Changing a minibinder against a DsrE/DsrF-like family protein

The target is a DsrE/DsrF-like family protein.

Target sequence: MMGKLFVVATYGADDPNRATLAFLAAKAAKENGDDVELFLMNDAVLLAREGVAKNIQGVGLAPFPELLEILQILEVPILICKPCAEARGMTEEDLVEGAEMSGMYDLAEKAVESSVLSI

Starting binder sequence: SEEAKELLIKFARALREAGGDASKIFIRIIRAAKNDEEELIELLRKIVEDEEDVEEIARILREQRGKNKLFFVPLYLLMKYGDKSLLEYFMKNN

This is the structural model for those sequences.
């Protein structure tokens, strides 16, 4: 039976390990055959900004740019908190391929429908 | 098939050797395989010289795009790192 996993990430460059682990969890769940979505909020929204991924490197973890590219290939939706992104000067033109602006109502709706993993 | 595998290795090698941002081009090709055959052919022609190979690679990518997105991870890793072992394993078992 295919599951639904909703991964919520709140850390970006402020904690490269947690940022990377959130994306690793999404990759693993997708590879296991589950339906997976990522939601980025707070500083994690910057992970979806074009040009930022190359600067993210955790200790003892796979390179973050590679993980982002694999998730794009696998078409895992990457949703970001629009108010969080706007507060940080991001626009829709700044987003990496496969990312889109979303909000707290969408977060709440998807979280109620899914198993939630918050990192 | 062995013939399809050899074409995909040729494709991955050609893309890696083309330079530039090979990863972004790869992602664009995979997306074109889903939605836009004209763009797919155009992108492949910039990378692969033999028109018959272009057509057959396009056919394989379109077929796999409709069946199994996981196929593209070992192909991506072959392109990026040059190691065909994961692609060979995946194709042997699928």

All structures and binding effects here are computed, and none has been measured.

Step 1 puts asparagine in place of the binder's Tyr76 and tyrosine in place of Leu77. Tyr76 hydrogen-bonds to target Glu69 and rests against it, Ile70 and Ile73, while Leu77 grazes target Glu66. The predicted hold is far looser than that of the starting design, our template (the best design so far). No reliable binding arrangement emerges. Asparagine is probably too small to cover the ring's patch, though either substitution could be responsible.

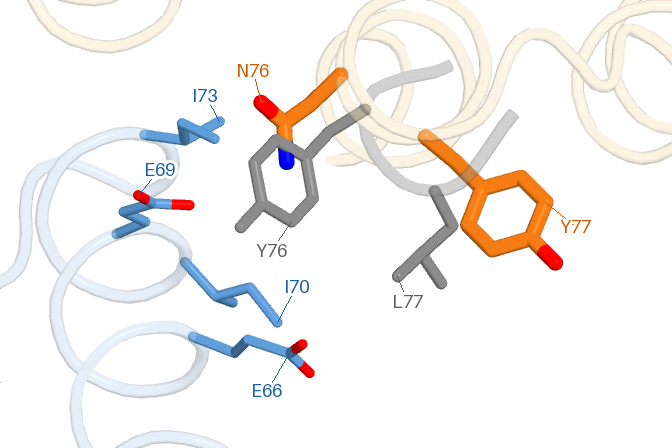
Asparagine for Tyr76 and tyrosine for Leu77 near target Glu66, Glu69, Ile70 and Ile73, with old side chains gray, new ones orange and target residues blue. Throughout, dashed lines are the polar contacts of just the one model drawn; the description keeps to bonds found in a majority of the models.

Step 2 puts tyrosine in place of the binder's Arg65, which lies against target Glu75 and forms a salt bridge with it. In silico, this should raise affinity, and the variant becomes the template. Tyr65 hydrogen-bonds to Glu75 and stays against it, while binder Ser23 gains contact with target Glu69 and binder Leu70 with target Leu74. With binder lysines already pairing with Glu75, a rigid neutral donor may serve better than another positive charge.

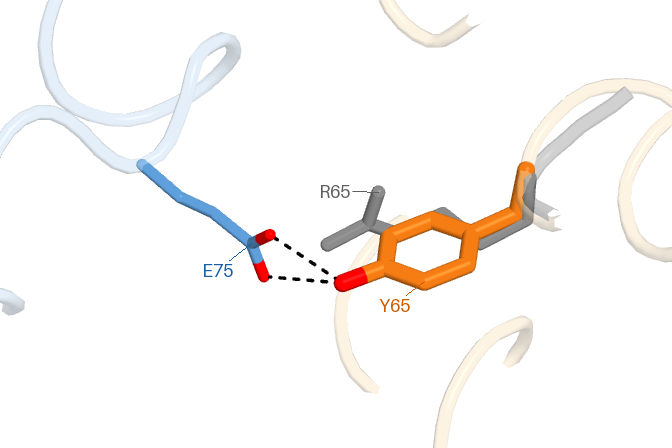
Tyrosine for Arg65 beside target Glu75.

Step 3 has tyrosine in place of binder Ile27, which touches target Glu69 and Gln72, and valine in place of Tyr81, which touches and hydrogen-bonds to target Glu66. The variant is predicted to bind much worse than the template, and its position on the target is uncertain. Valine cannot supply that hydrogen bond, and a ring at 27 may crowd the interface.

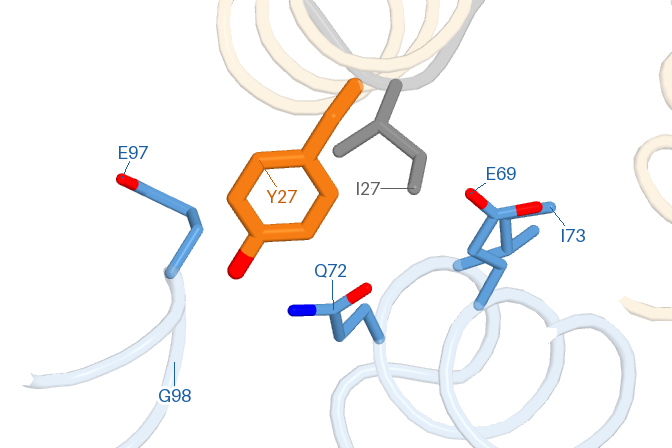
Tyrosine for Ile27 near target Glu69, Gln72 and Ile73.

Step 4 puts arginine in place of binder Lys69, a salt-bridge partner of target Glu75, and tryptophan in place of Tyr76, which sits on target Glu69, Ile70 and Ile73. The modelled hold is far looser. Arg69 keeps the bridge but lies near the like-charged target Lys30. Trp76 extends to target Glu66 but loses the hydrogen bond to Glu69. Binder Lys34 also loses target Glu75, and binder Val73 loses target Ile70, suggesting that the bulkier pair disturbs the fit.

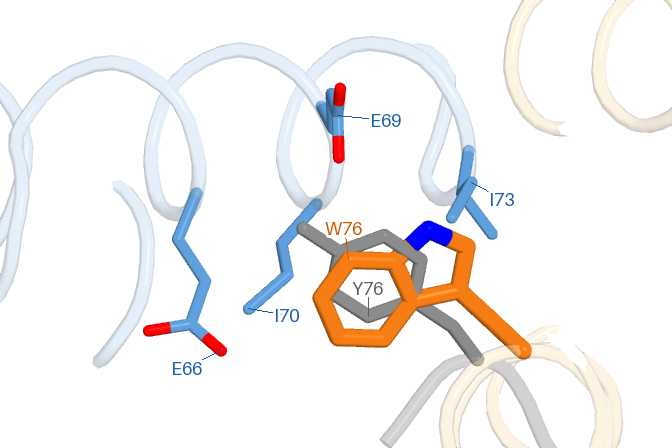
Tryptophan for Tyr76 near target Glu66, Glu69, Ile70 and Ile73.

Step 5 uses tyrosine in place of binder Arg31, which salt-bridges to target Glu97, and threonine in place of Val73, which meets target Ile70 and Leu74. Computed affinity falls sharply, with no dependable docking. Removing a charge pair and putting a hydroxyl against a greasy patch are both plausible costs.

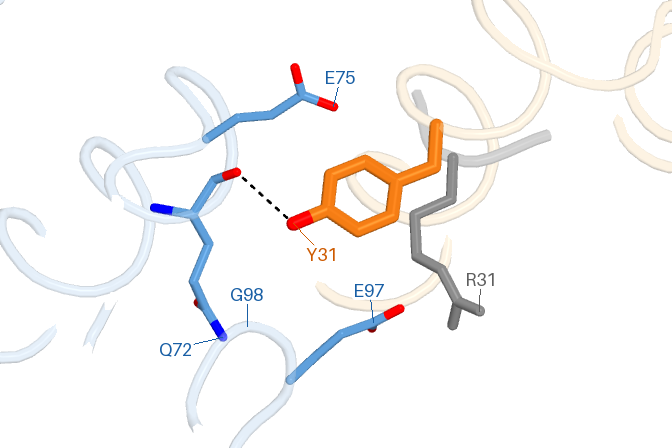
Tyrosine for Arg31 near target Gln72, Glu75 and Glu97.

Step 6 puts leucine in place of binder Lys24 and alanine in place of Lys80, whose salt-bridge partners are target Glu50 and Glu69, respectively. The prediction is a much worse binder, with no settled placement. Both charge pairs are removed together, which likely matters on so acidic a surface.

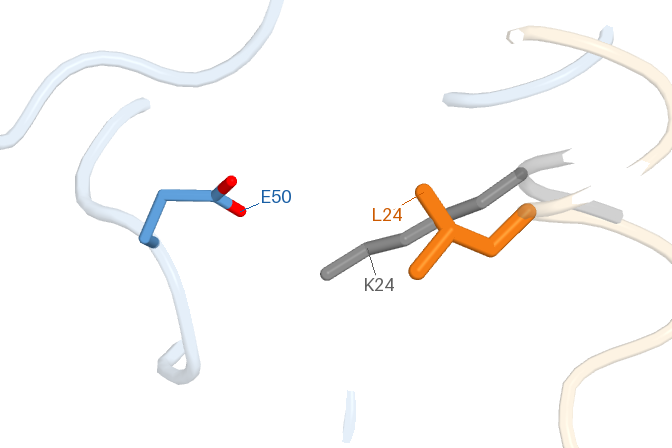
Leucine for Lys24 beside target Glu50.

Step 7 has asparagine in place of binder Leu70, which touches target Glu31 and Leu74, and valine in place of Phe72, which skims target Ile73. The predicted hold loosens greatly. Asn70 stays against Glu31 and hydrogen-bonds to its backbone but loses Leu74, while Val72 and binder Ile27 settle against Ile73. Binder Ser23, Ile30 and Tyr65 all lose packing contacts, so the smaller side chains may shift how the helices sit.

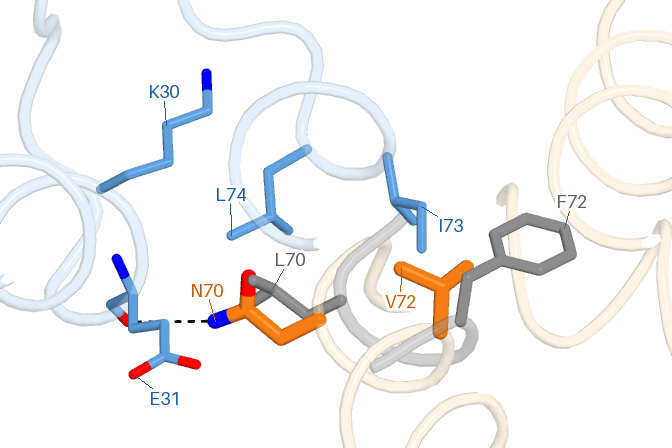
Asparagine for Leu70 and valine for Phe72 near target Glu31, Ile73 and Leu74.

Step 8 puts isoleucine in place of binder Lys34 and phenylalanine in place of Tyr65. Both old residues engage target Glu75, by a salt bridge and a hydrogen bond respectively. In silico, affinity should drop steeply, and the complex cannot be modelled with confidence. Neither newcomer has a polar group to offer the carboxylate, which probably explains the loss.

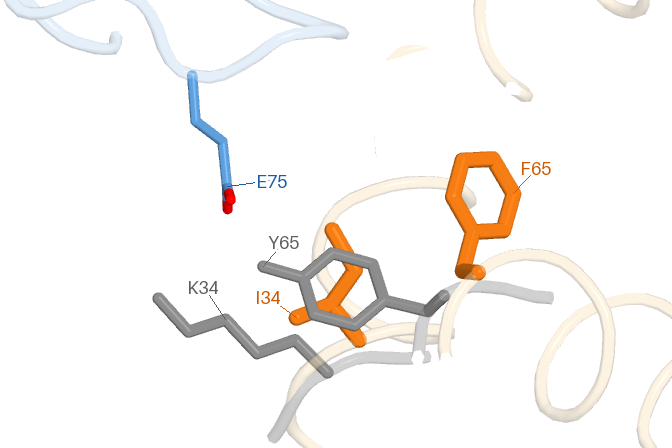
Phenylalanine for Tyr65 and isoleucine for Lys34 near target Glu75, with the variant laid onto the earlier design's pose.

Step 9 combines arginine in place of binder Lys69, which pairs with target Glu75, and methionine in place of Leu70, which touches target Glu31 and Leu74. This variant is predicted to bind worse than the template. Those contacts survive, but Arg69 again approaches target Lys30 and binder Val73 again loses target Ile70. The repeat from step 4 casts suspicion on arginine without isolating it.

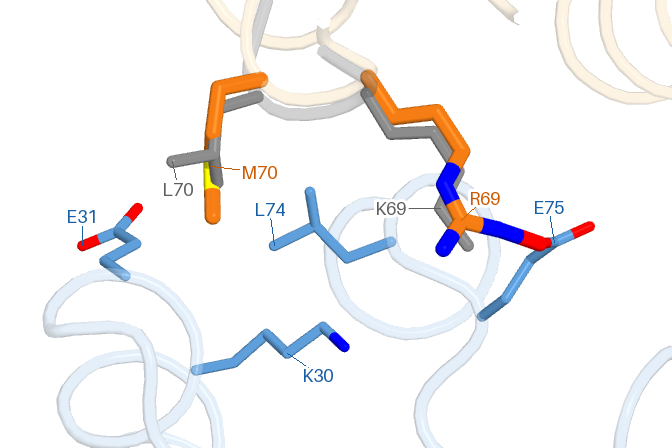
Methionine for Leu70 and arginine for Lys69 near target Lys30, Glu31, Leu74 and Glu75.

Step 10 puts lysine in place of binder Arg31, the partner of target Glu97, and phenylalanine in place of Lys80, the partner of target Glu69. The computed hold is far looser, and the binding position is unresolved. Phenylalanine cannot form a salt bridge, and lysine, though still positive, may lack the reach needed at 31.

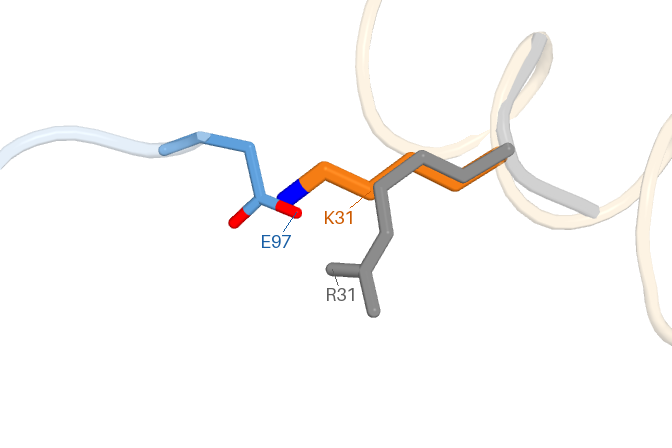
Lysine for Arg31 beside target Glu97, with the variant laid onto the earlier design's pose.

Step 11 has glutamate in place of binder Lys34, which bridges to target Glu75, and leucine in place of Val73, which meets target Ile70 and Leu74. Predicted affinity is much lower. Leu73 keeps those contacts and adds target Glu31, but Glu34 now sets a negative charge beside Glu75. Repulsion is the likelier cause, though leucine is not tested alone.

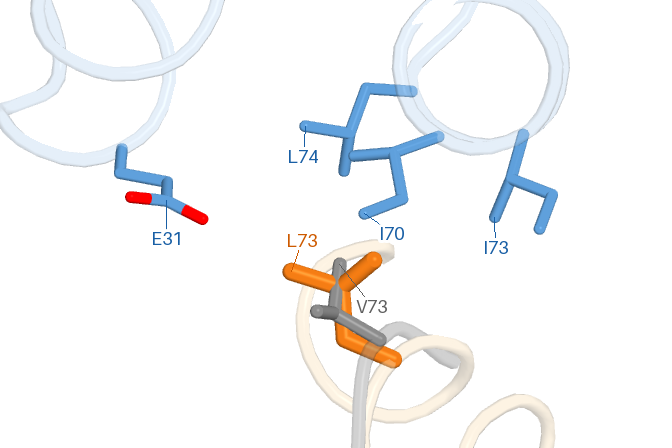
Leucine for Val73 near target Glu31, Ile70, Ile73 and Leu74.

Step 12 puts arginine in place of binder Lys69 and leucine in place of Lys80, which pair with target Glu75 and Glu69, respectively. The variant is expected to bind much worse and finds no trustworthy placement. Arg69 still gives a defined complex in steps 4 and 9, so losing the charge at 80 may be the heavier cost.

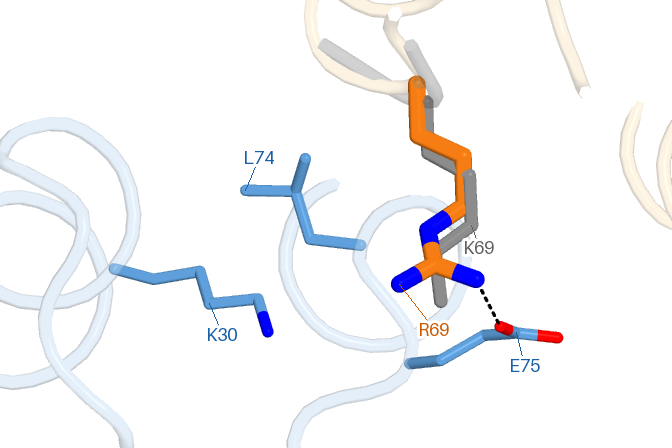
Arginine for Lys69 near target Lys30, Leu74 and Glu75.

Step 13 makes a single substitution, arginine in place of binder Leu70, which rests against target Glu31 and Leu74. The modelled hold is looser. Arg70 hydrogen-bonds to the Glu31 backbone but packs against neither residue. The new bond apparently does not make up for losing both close contacts.

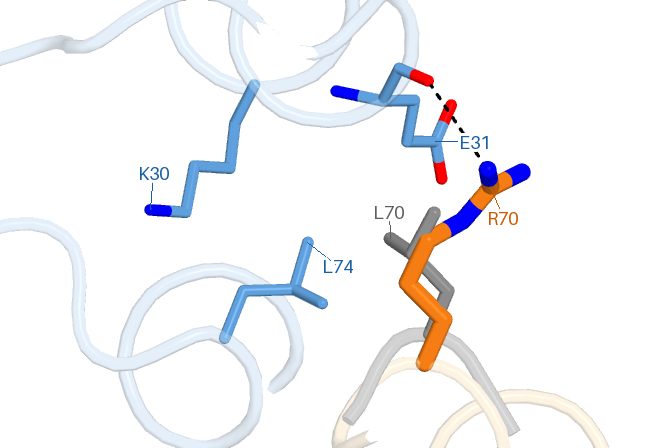
Arginine for Leu70 near target Lys30, Glu31 and Leu74.

Step 14 uses methionine in place of binder Lys69, the partner of target Glu75, and leucine in place of Tyr76, which covers target Glu69, Ile70 and Ile73. In silico, affinity should fall a long way. Met69 only brushes the target, and Leu76 retains just Ile73. Binder Ile27 and Phe72 gain contact with Ile73 as Ile30 loses it, and Leu77 reaches target Glu66. That reshuffle seems a poor exchange for the lost salt bridge and tyrosine hydrogen bond.

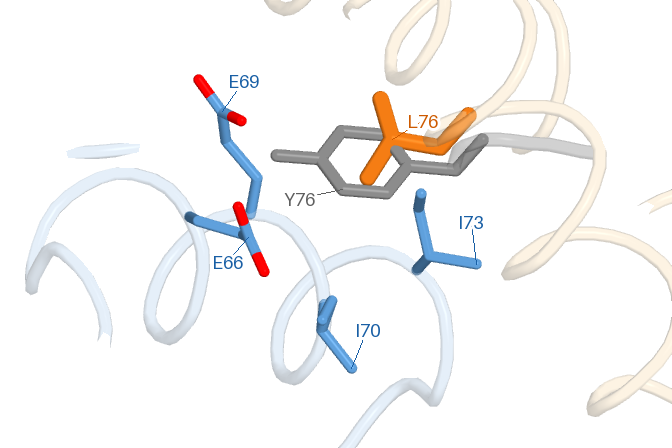
Leucine for Tyr76 near target Glu66, Glu69, Ile70 and Ile73.

Step 15 puts valine in place of binder Ile30, which touches target Ile73, and arginine in place of Lys67, which has no lasting target contact. The variant is predicted to be a better binder and becomes the template, carrying both substitutions. Val30 meets Ile73 only lightly, Arg67 makes no consistent contact, and binder Lys69 gains a hydrogen bond to the backbone of target Leu74. Valine may let the binder settle closer, but the contacts do not show which substitution helps.

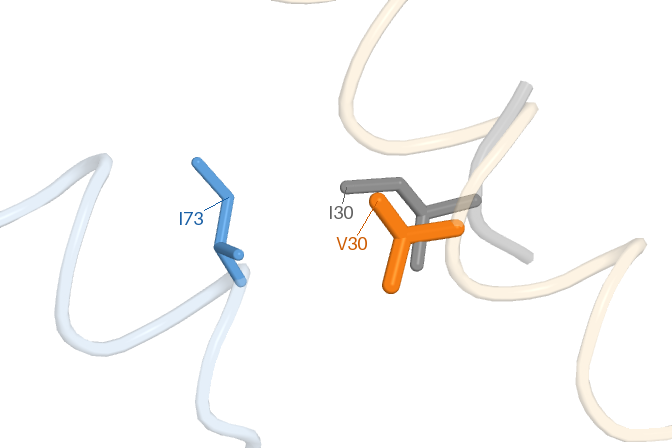
Valine for Ile30 beside target Ile73.

Step 16 has arginine in place of binder Lys80, which bridges to target Glu69, and tryptophan in place of Phe90, which makes no regular target contact. The predicted hold is tighter, and both substitutions enter the template. Arg80 keeps the bridge and also lies against target Glu66, as binder Leu77 now does. Arginine's broader reach is a plausible reason, though Trp90, still without steady contact, could help indirectly.

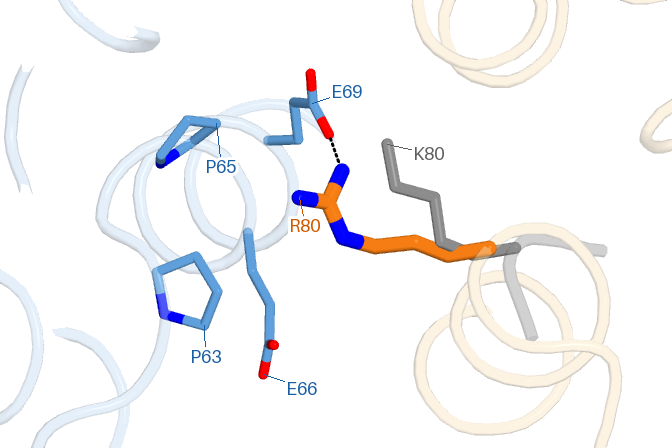
Arginine for Lys80 near target Pro63, Pro65, Glu66 and Glu69.

Step 17 puts leucine in place of binder Phe26, which touches target Ile73, and glutamine in place of Leu70, which touches target Glu31 and Leu74. Computed affinity stays about the same, so the template is kept. Leu26 still meets Ile73. Gln70 loses Leu74 but, unlike arginine, stays against Glu31 while hydrogen-bonding to its backbone. Binder Tyr65 regains packing against target Glu75, while Lys34 loses its bridge there and Leu77 leaves target Glu66. The gains and losses appear to cancel.

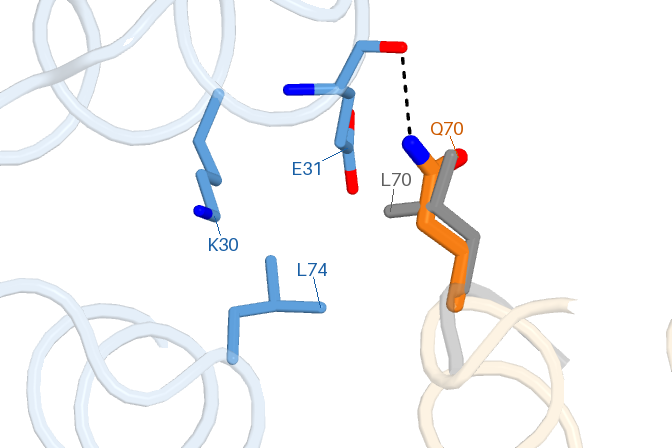
Glutamine for Leu70 near target Lys30, Glu31 and Leu74.

Step 18 uses aspartate in place of binder Ser23, which touches and hydrogen-bonds to target Glu69, and tyrosine in place of Phe72, which skims target Ile73. The prediction is a much worse binder with no clear docking position. Aspartate probably repels Glu69, although the added hydroxyl at 72 may contribute.

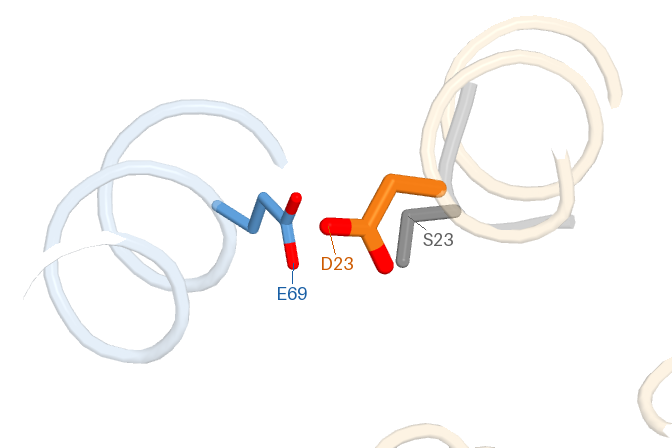
Aspartate for Ser23 beside target Glu69, with the variant laid onto the earlier design's pose.

Step 19 puts phenylalanine in place of binder Tyr65, which hydrogen-bonds to target Glu75, and glutamate in place of Val73, which meets target Ile70 and Leu74. The predicted hold is far looser, and no convincing complex forms. Losing the hydroxyl and pushing a charge into a hydrophobic patch are both likely penalties.

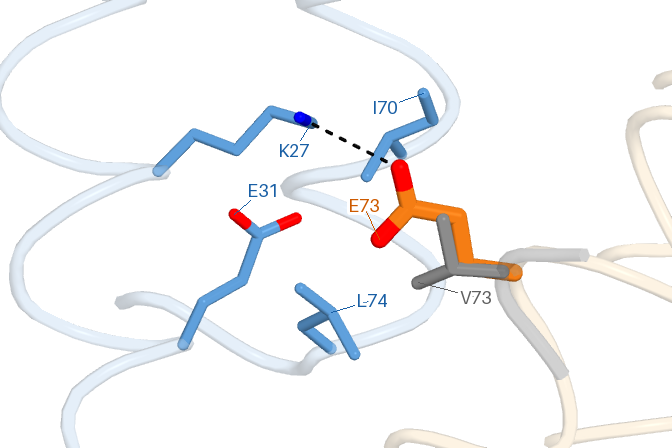
Glutamate for Val73 near target Lys27, Glu31, Ile70 and Leu74.

The best design overall is the template from step 16, with Val30, Tyr65, Arg67, Arg80 and Trp90. It is predicted to bind far better than the starting design, and its interface is modelled with confidence.

Final binder sequence: SEEAKELLIKFARALREAGGDASKIFIRIVRAAKNDEEELIELLRKIVEDEEDVEEIARILREQYGRNKLFFVPLYLLMRYGDKSLLEYWMKNN

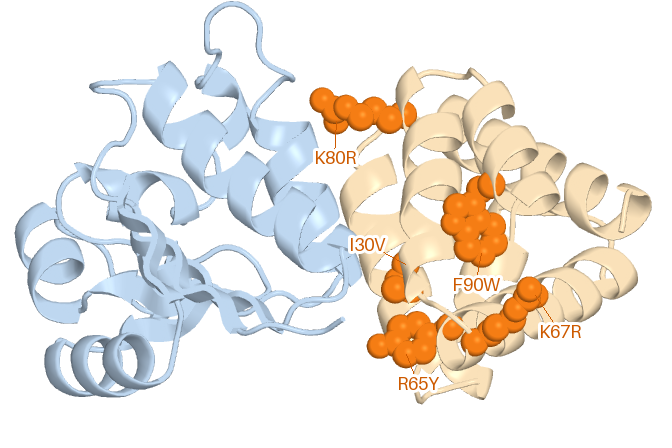
The final complex, with the target pale blue, the binder pale orange and side chains that differ from the start as orange spheres.

For this target, the predictions favor a hydrophobic center ringed by positive charges and hydrogen-bond donors. Binder Phe26, Val30, Leu70, Val73 and Tyr76 cover target Ile70, Ile73 and Leu74, with Ile27 alongside on target Glu69 and Gln72. Position 73 seems to need a small nonpolar side chain, and 76 a ring that also hydrogen-bonds. Leucine at 26 and glutamine at 70 are tolerated together.

Around that center, target Glu75 takes binder Arg31, Lys34, Tyr65 and Lys69, and Arg31 also reaches target Glu97. Target Glu69 takes binder Ser23, Tyr76 and Arg80, target Glu66 takes Leu77, Arg80 and Tyr81, and target Glu50 takes Lys24. The predictions favor tyrosine over arginine at 65 and argue against arginine at 70. Though the evidence comes from paired substitutions, they also discourage arginine at 69, acids at 23, 34 or 73, and nonpolar replacements for the side chains that pair with the target's glutamates.